A binder for this site on a Pseudomonas methyl-accepting chemotaxis protein has to cover a long helical surface rich in leucine and methionine while also accommodating the charged side chains along it. Oily groups gain from being buried, whereas charged groups pay a price for leaving water unless they find a partner.

The target sequence is: MDSKERQLTELLGLTARTLTHLTASMTSMSFELLRSEDEVTRTAGRRMIDRMATISSGLDEHWRLIGDLTGVHLAQEQIETVTEIQLQRKTVAPIVS

The starting design, a 63-residue minibinder with two helices, is: SRAAIENLATLVEVISLMMELRAAAGDPAEKERLIDEIDRGFDRFLEQERAVLEELRRLARAR

Predicted complex (target, then binder):
């Protein structure tokens, strides 16, 4: 692997790690919206949590492909992050109006 | 790559919009506009992420 290709792979890995952290922050903010007294805002929060689950699935694929390129699997940290997002989604009961 | 950086920028944009929605005071029309912008931001991010994944698959196959 030449120097340029290694640098690109490292940038892609850093980018994926940053996306994972931003996704966790967005999920936390989505839960905050669920506590709003405004039903429009609560409904948006539920939708955003569903969108976060879709993003989480894509991030799993993102990390898998980076692992294939590098031959190094960093999934432990990323699995824990993905699992946390999925657990947060499961613990969010629909708010019945 | 450029696509990966654009994904980060898109997600930061969505986060900023979510903070605006959280701070919005009582104007339903403004809240709905922000929600629409957030939704479009999610769509754009997922579209860009698909392109990044295709590029990664191509690189992995070439290896």

All structures and effects on binding here are computed estimates, with no experimental test behind them. Each variant is built on, and compared with, the best design so far, called the template. Replacements are always in the binder.

Does R63Y raise, lower or preserve predicted binding to the target?

It lowers it, so the template stays. The binder's terminal R63 forms a salt bridge with target E5 and rests against target L69. Tyrosine touches both and hydrogen-bonds to the glutamate, but a neutral hydroxyl may be a poor substitute for a positive charge.

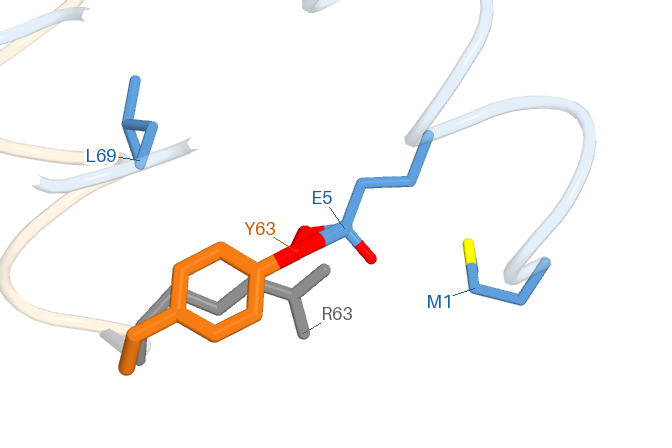
R63Y is shown with the old side chain in gray, the new one in orange, and target M1, E5 and L69 in blue. The close-ups each come from a single predicted structure, whose polar contacts are dashed; the text follows the consensus of the predictions, so the two can differ.

How do M18I and K31N together alter the way the binder recognises the target?

Predicted recognition worsens, and neither is kept. Isoleucine retains target M29 and M48 but misses target M26, while asparagine gives up the salt bridge to target D38. Farther away, binder A60 loses target L69, and binder R63 loses its bridge to target E5. Either replacement could be responsible.

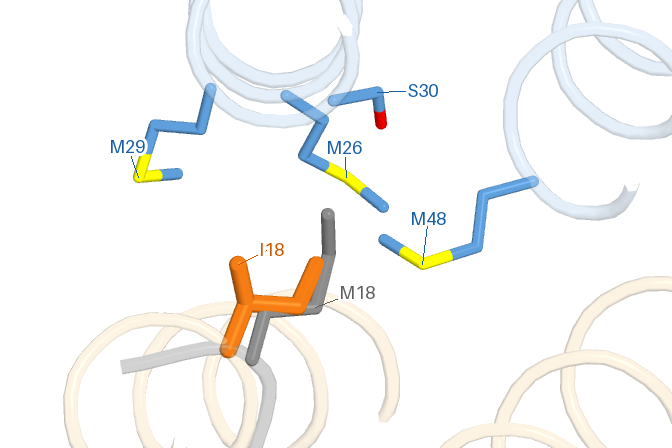
M18I is shown with target M26, M29, S30 and M48.

Is the L8Y variant predicted to bind better than the template, worse, or the same?

Worse, so leucine stays. In the first helix, tyrosine keeps the contacts with target T15, T18 and L19 and adds a hydrogen bond to the backbone of that T15. However, binder I15 loses target L22, suggesting that the bulky ring disturbs nearby packing.

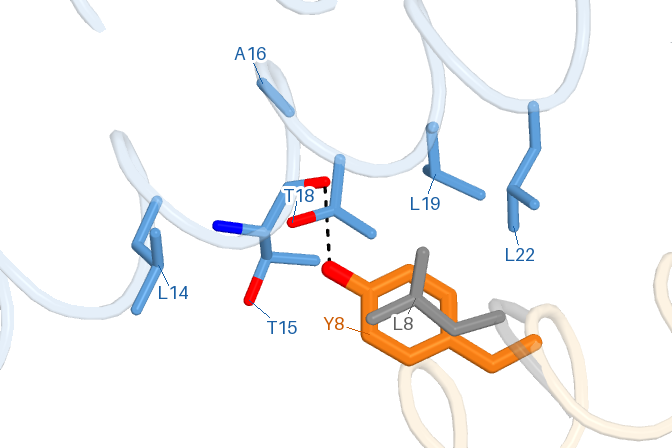
L8Y is shown with target residues including T15, T18, L19 and L22.

Is modelled binding tighter or looser after I15F?

Tighter, and this variant becomes the template. Isoleucine in the first helix lies against target L22, M26 and M29. Phenylalanine keeps these and reaches target S25 too. Its broad ring probably fills the patch better, and flexible methionines generally settle well around aromatic faces.

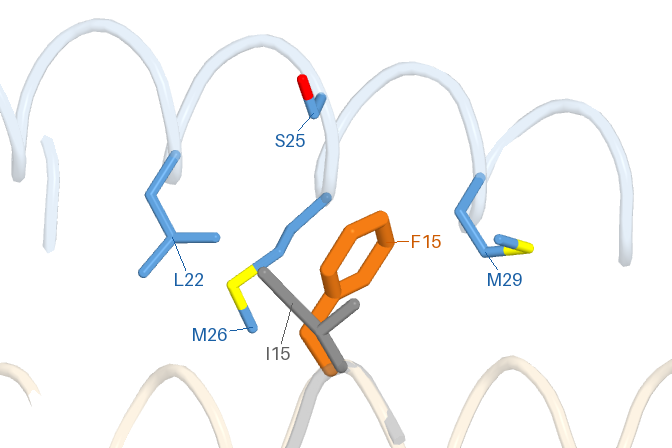
I15F is shown with target L22, S25, M26 and M29.

How would predicted binding shift if the binder took on L53S?

It would be expected to weaken, so the replacement is dropped. Leucine in the second helix leans on target E61 and H62, whereas serine only grazes target L65. Binder F45 also loses target L19, and binder L46 loses target T54. Serine seems too short to span the gap.

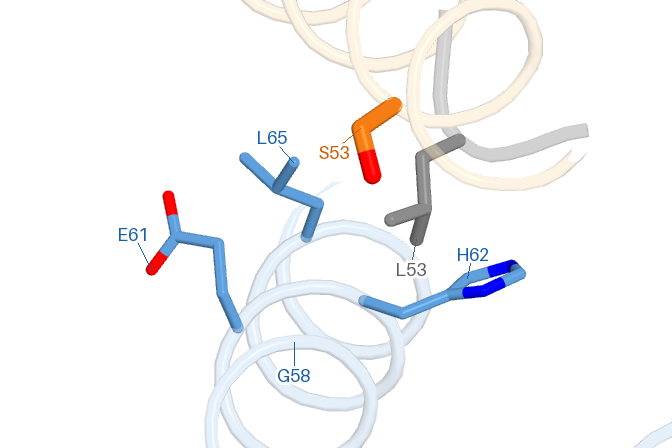
L53S is shown with target G58, E61, H62 and L65.

True or false: F15V with L53F would boost the binder's predicted affinity?

False; computed affinity goes down, and the template stands. Binder F53 adds target G58 and L65 to leucine's contacts, but binder V15 lets go of target L22 and S25. The loss at position 15 may outweigh any gain, although the pairing leaves their separate effects unknown.

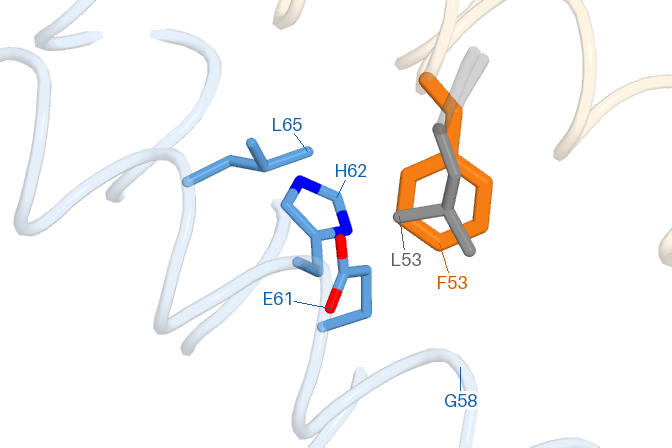
L53F is shown with target G58, E61, H62 and L65.

Do V12I and A60K together raise, lower or preserve predicted binding?

They roughly preserve it and are not carried forward. Binder position 12 hardly reaches target L22 with either side chain. Lysine at position 60 exchanges alanine's contact with target L69 for packing and a salt bridge with target D68, possibly an even trade.

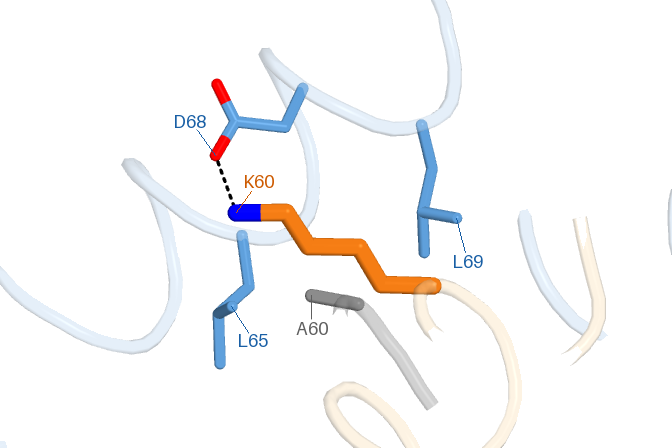
A60K is shown with target L65, D68 and L69.

How does K31Q alter recognition of the target?

Predicted recognition is essentially unchanged, and the template keeps lysine. The salt bridge to target D38 gives way to hydrogen bonds with target D38 and T41, plus contact with target V40. A long, neutral polar side chain can apparently stand in for the charge.

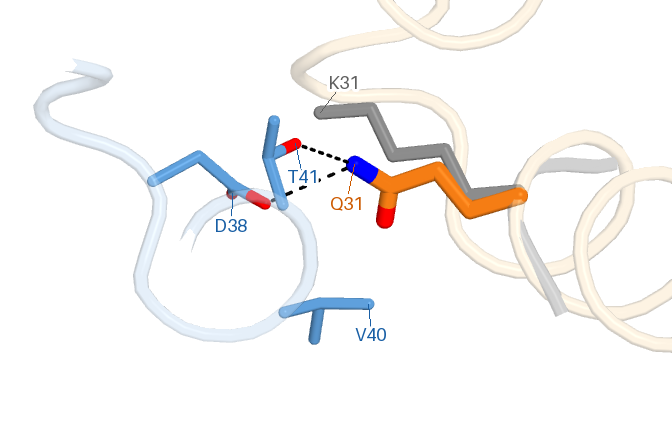
K31Q is shown with target D38, V40 and T41.

Is the variant with L46A and L56I better, worse or the same in predicted binding?

Better, and both replacements enter the template. Alanine gives up leucine's contact with target T54 and finds no steady partner. Isoleucine keeps target L12 and L65 while swapping target H62 for I66, and binder L53 shifts from target E61 to L65. These more hydrophobic pairings may help, but neither replacement can be credited alone.

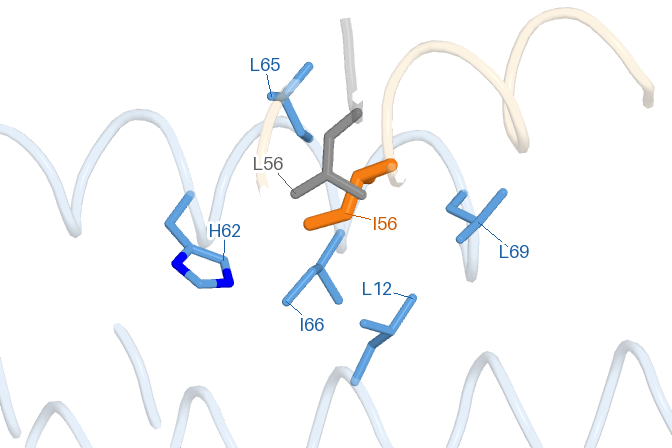
L56I is shown with target L12, H62, L65, I66 and L69.

Is modelled binding tighter or looser after M18A and F42E?

Far looser, and both are discarded. Binder M18 lies against target M26, M29, S30 and M48, whereas alanine merely brushes that M29. Glutamate at position 42 forms a salt bridge with target R51 but abandons phenylalanine's contacts with target M26, M52 and I55. Binder L59 also loses target L8. Together the replacements probably hollow out the hydrophobic centre.

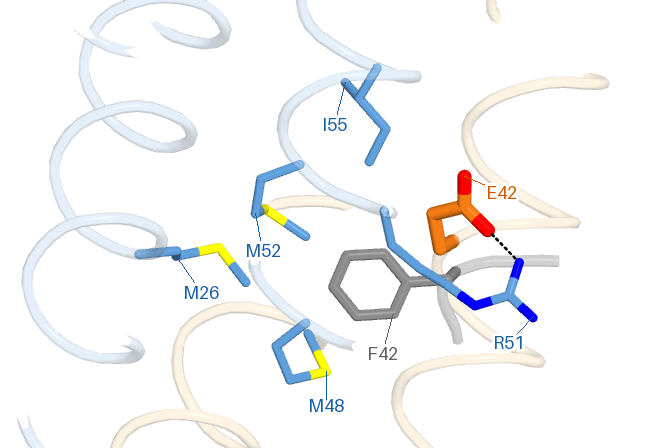
F42E is shown with target M26, M48, R51, M52 and I55.

How would predicted binding shift with E49Q and L59R?

It would probably not shift, and the template stays. Glutamine loses the hydrogen bond to target H62 and rests on target G58, while arginine only skims leucine's partners, target L8 and L69. Binder M18 also loses target S30. Perhaps in compensation, binder L53 gains target E61 and binder I56 gains target H62.

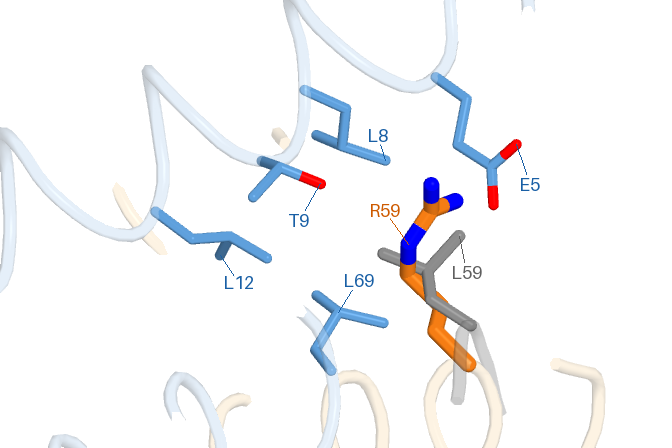
L59R is shown with target E5, L8, T9, L12 and L69.

True or false: I56T would boost predicted affinity?

False; computed affinity falls, so isoleucine remains. Threonine holds target L65 but loses target L12 and I66, although binder L53 picks up target E61. Threonine branches like isoleucine but is smaller and polar, which likely suits this oily patch less well.

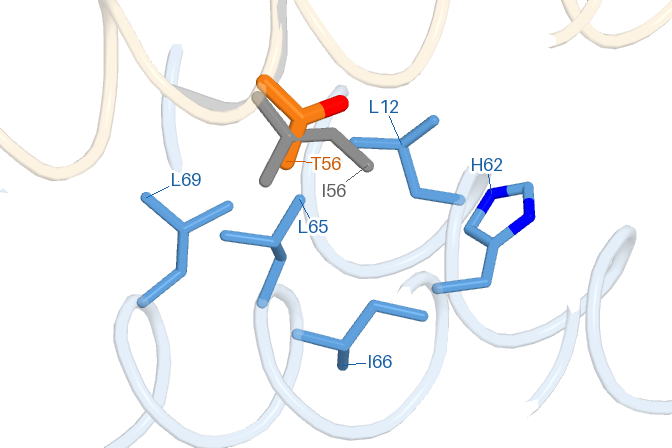
I56T is shown with target L12, H62, L65, I66 and L69.

Does V52L raise, lower or preserve predicted binding?

It lowers it, and valine is retained. Valine makes only glancing contact with target H62, and leucine does no more with target L12 and H62. These contacts do not explain the decline.

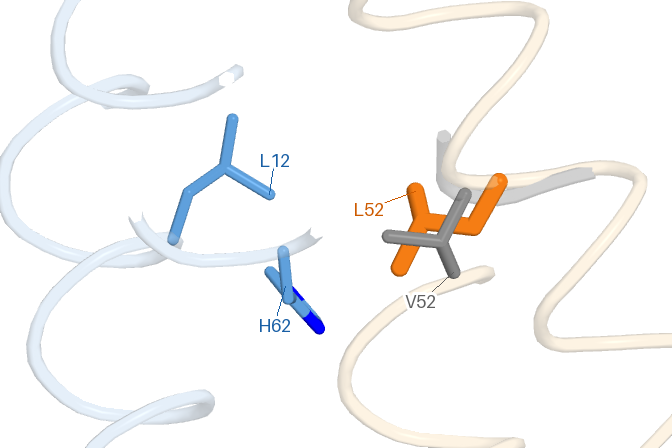
V52L is shown with target L12 and H62.

How does F45H alter the way the binder recognises the target?

Modelled recognition is about the same, so phenylalanine stays. Histidine keeps target I55 and loses target L19, while binder L8 gains target T15. This second-helix position appears to tolerate a smaller, more polar ring.

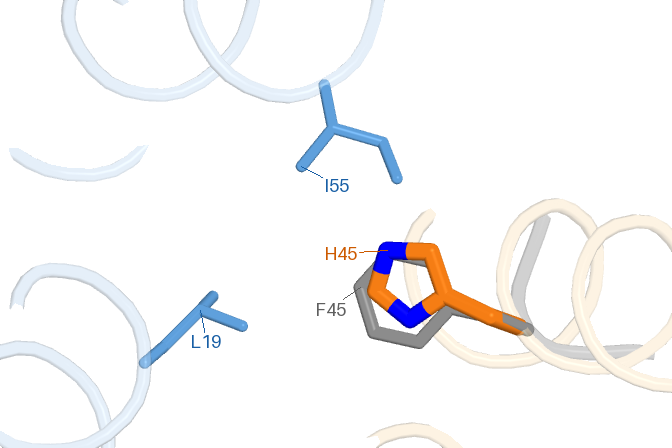
F45H is shown with target L19 and I55.

Is the F42M variant predicted to bind better than the template, worse, or the same?

Far worse, and it is set aside. Methionine keeps target R51 and M52 and adds target M48, but loses target M26 and I55. Binder I38 loses target M48, while binder L8 and I35 gain target T15 and V40, respectively. Hydrophobicity alone seems insufficient at position 42, where the ring's shape probably matters for spanning both target helices.

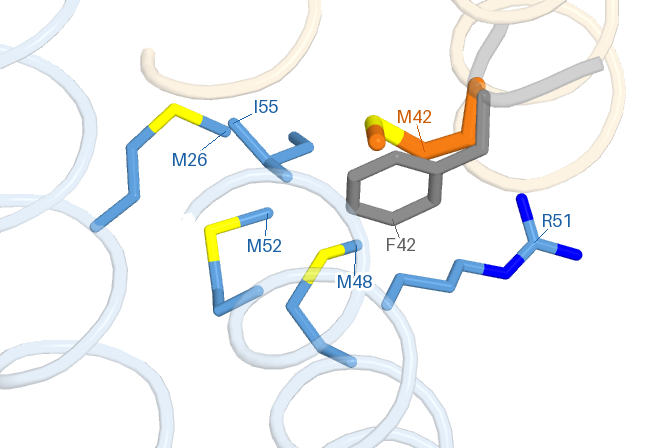
F42M is shown with target M26, M48, R51, M52 and I55.

Is modelled binding tighter or looser after I5V and F42D?

Far looser, and neither is adopted. Valine loses isoleucine's contact with target L11. Aspartate forms a salt bridge with target R51 and touches target M48, but no longer reaches target M26, M52 or I55. The effects are not separated here, though the result fits the other variants lacking binder F42.

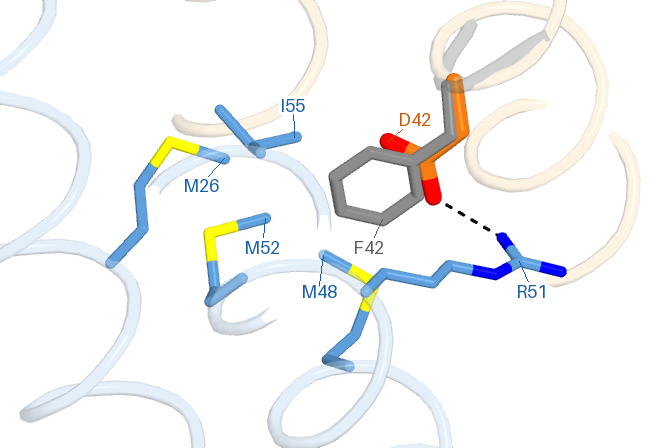
F42D is shown with target M26, M48, R51, M52 and I55.

How would predicted binding shift if the binder took on L53Q?

It would be expected to strengthen, and glutamine joins the template. It gives up leucine's contact with target H62, keeps target L65 and hydrogen-bonds to the backbone of target G58. Glycine leaves its backbone accessible, and glutamine plausibly has the reach to use it that serine lacks.

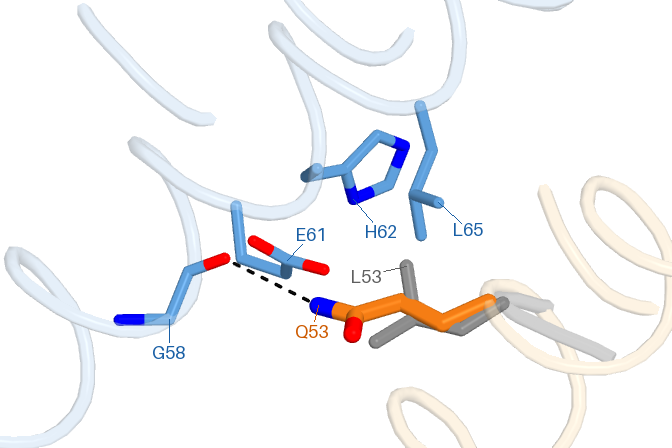
L53Q is shown with target G58, E61, H62 and L65.

True or false: F15W would boost predicted affinity?

False; computed affinity stays about level, and phenylalanine remains. Tryptophan covers target L22, M26 and M29 but loses target S25. The patch seems to accept a larger ring without rewarding it.

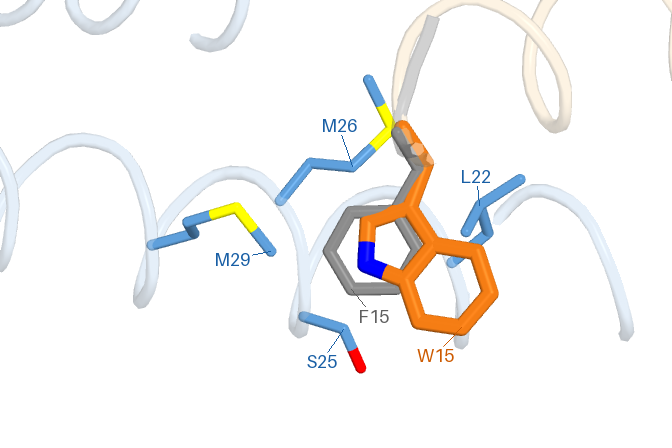
F15W is shown with target L22, S25, M26 and M29.

Does S1Q raise, lower or preserve predicted binding?

It lowers it, so serine stays. At the binder's tip, serine only brushes target L8, L11 and L12. Glutamine settles against target L8, but binder I5 loses target L11, which may cost more than the new contact returns.

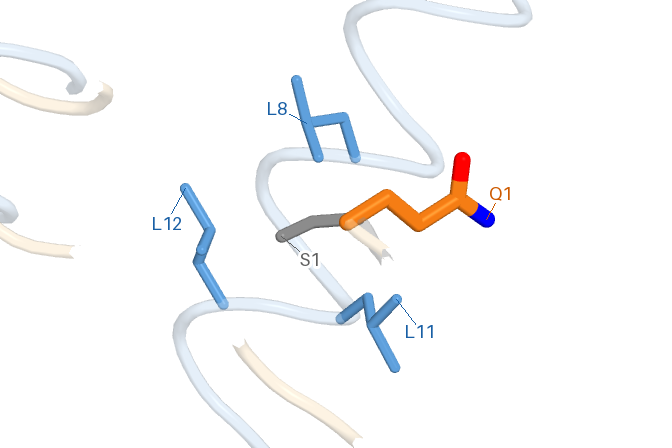
S1Q is shown with target L8, L11 and L12.

The best design overall carries I15F, L46A, L53Q and L56I. It ranks far above the start in predicted binding, and its interface is modelled with confidence.

Its sequence is: SRAAIENLATLVEVFSLMMELRAAAGDPAEKERLIDEIDRGFDRFAEQERAVQEEIRRLARAR

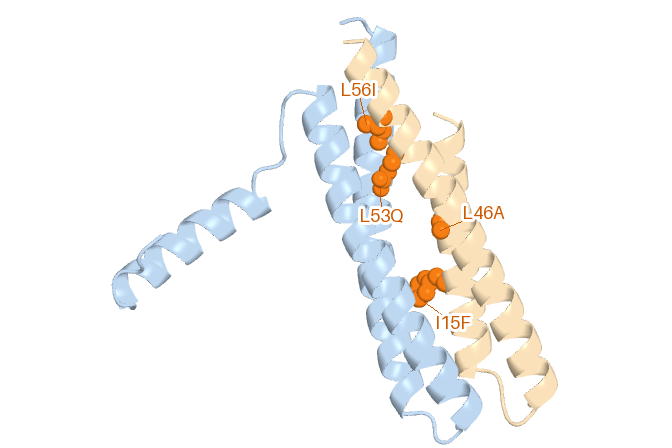
The whole final complex is shown with the target in pale blue, the binder in pale orange, and the side chains that differ from the start as orange spheres.

What does this target want from a binder?

The predictions favor aromatic rings against its methionine-rich centre. Binder F42, spanning target M26, R51, M52 and I55, is the clearest case, since every variant without it fares far worse. Binder position 15 does well with phenylalanine or tryptophan. Binder M18 covers neighbouring methionines and is probably worth keeping, though it is only replaced alongside other changes.

Farther along the binder, the predictions favor leucine over tyrosine at position 8, hydrophobic isoleucine over threonine at 56, and a glutamine at 53 that reaches the target backbone. Salt bridges flank this packing, joining binder R22 to target E32, binder D39 to target R47 and R51, binder D43 to target R51, and binder R57 to target E61. Arginine is preferred to tyrosine at binder position 63, while position 31 accepts lysine or glutamine.

The models argue against trading central packing for a salt bridge, putting short polar side chains at binder positions 53 and 56, and enlarging the marginal residues at 1 and 52. An added hydrogen bond is no guarantee of better predicted binding, and has to be weighed against whatever it displaces.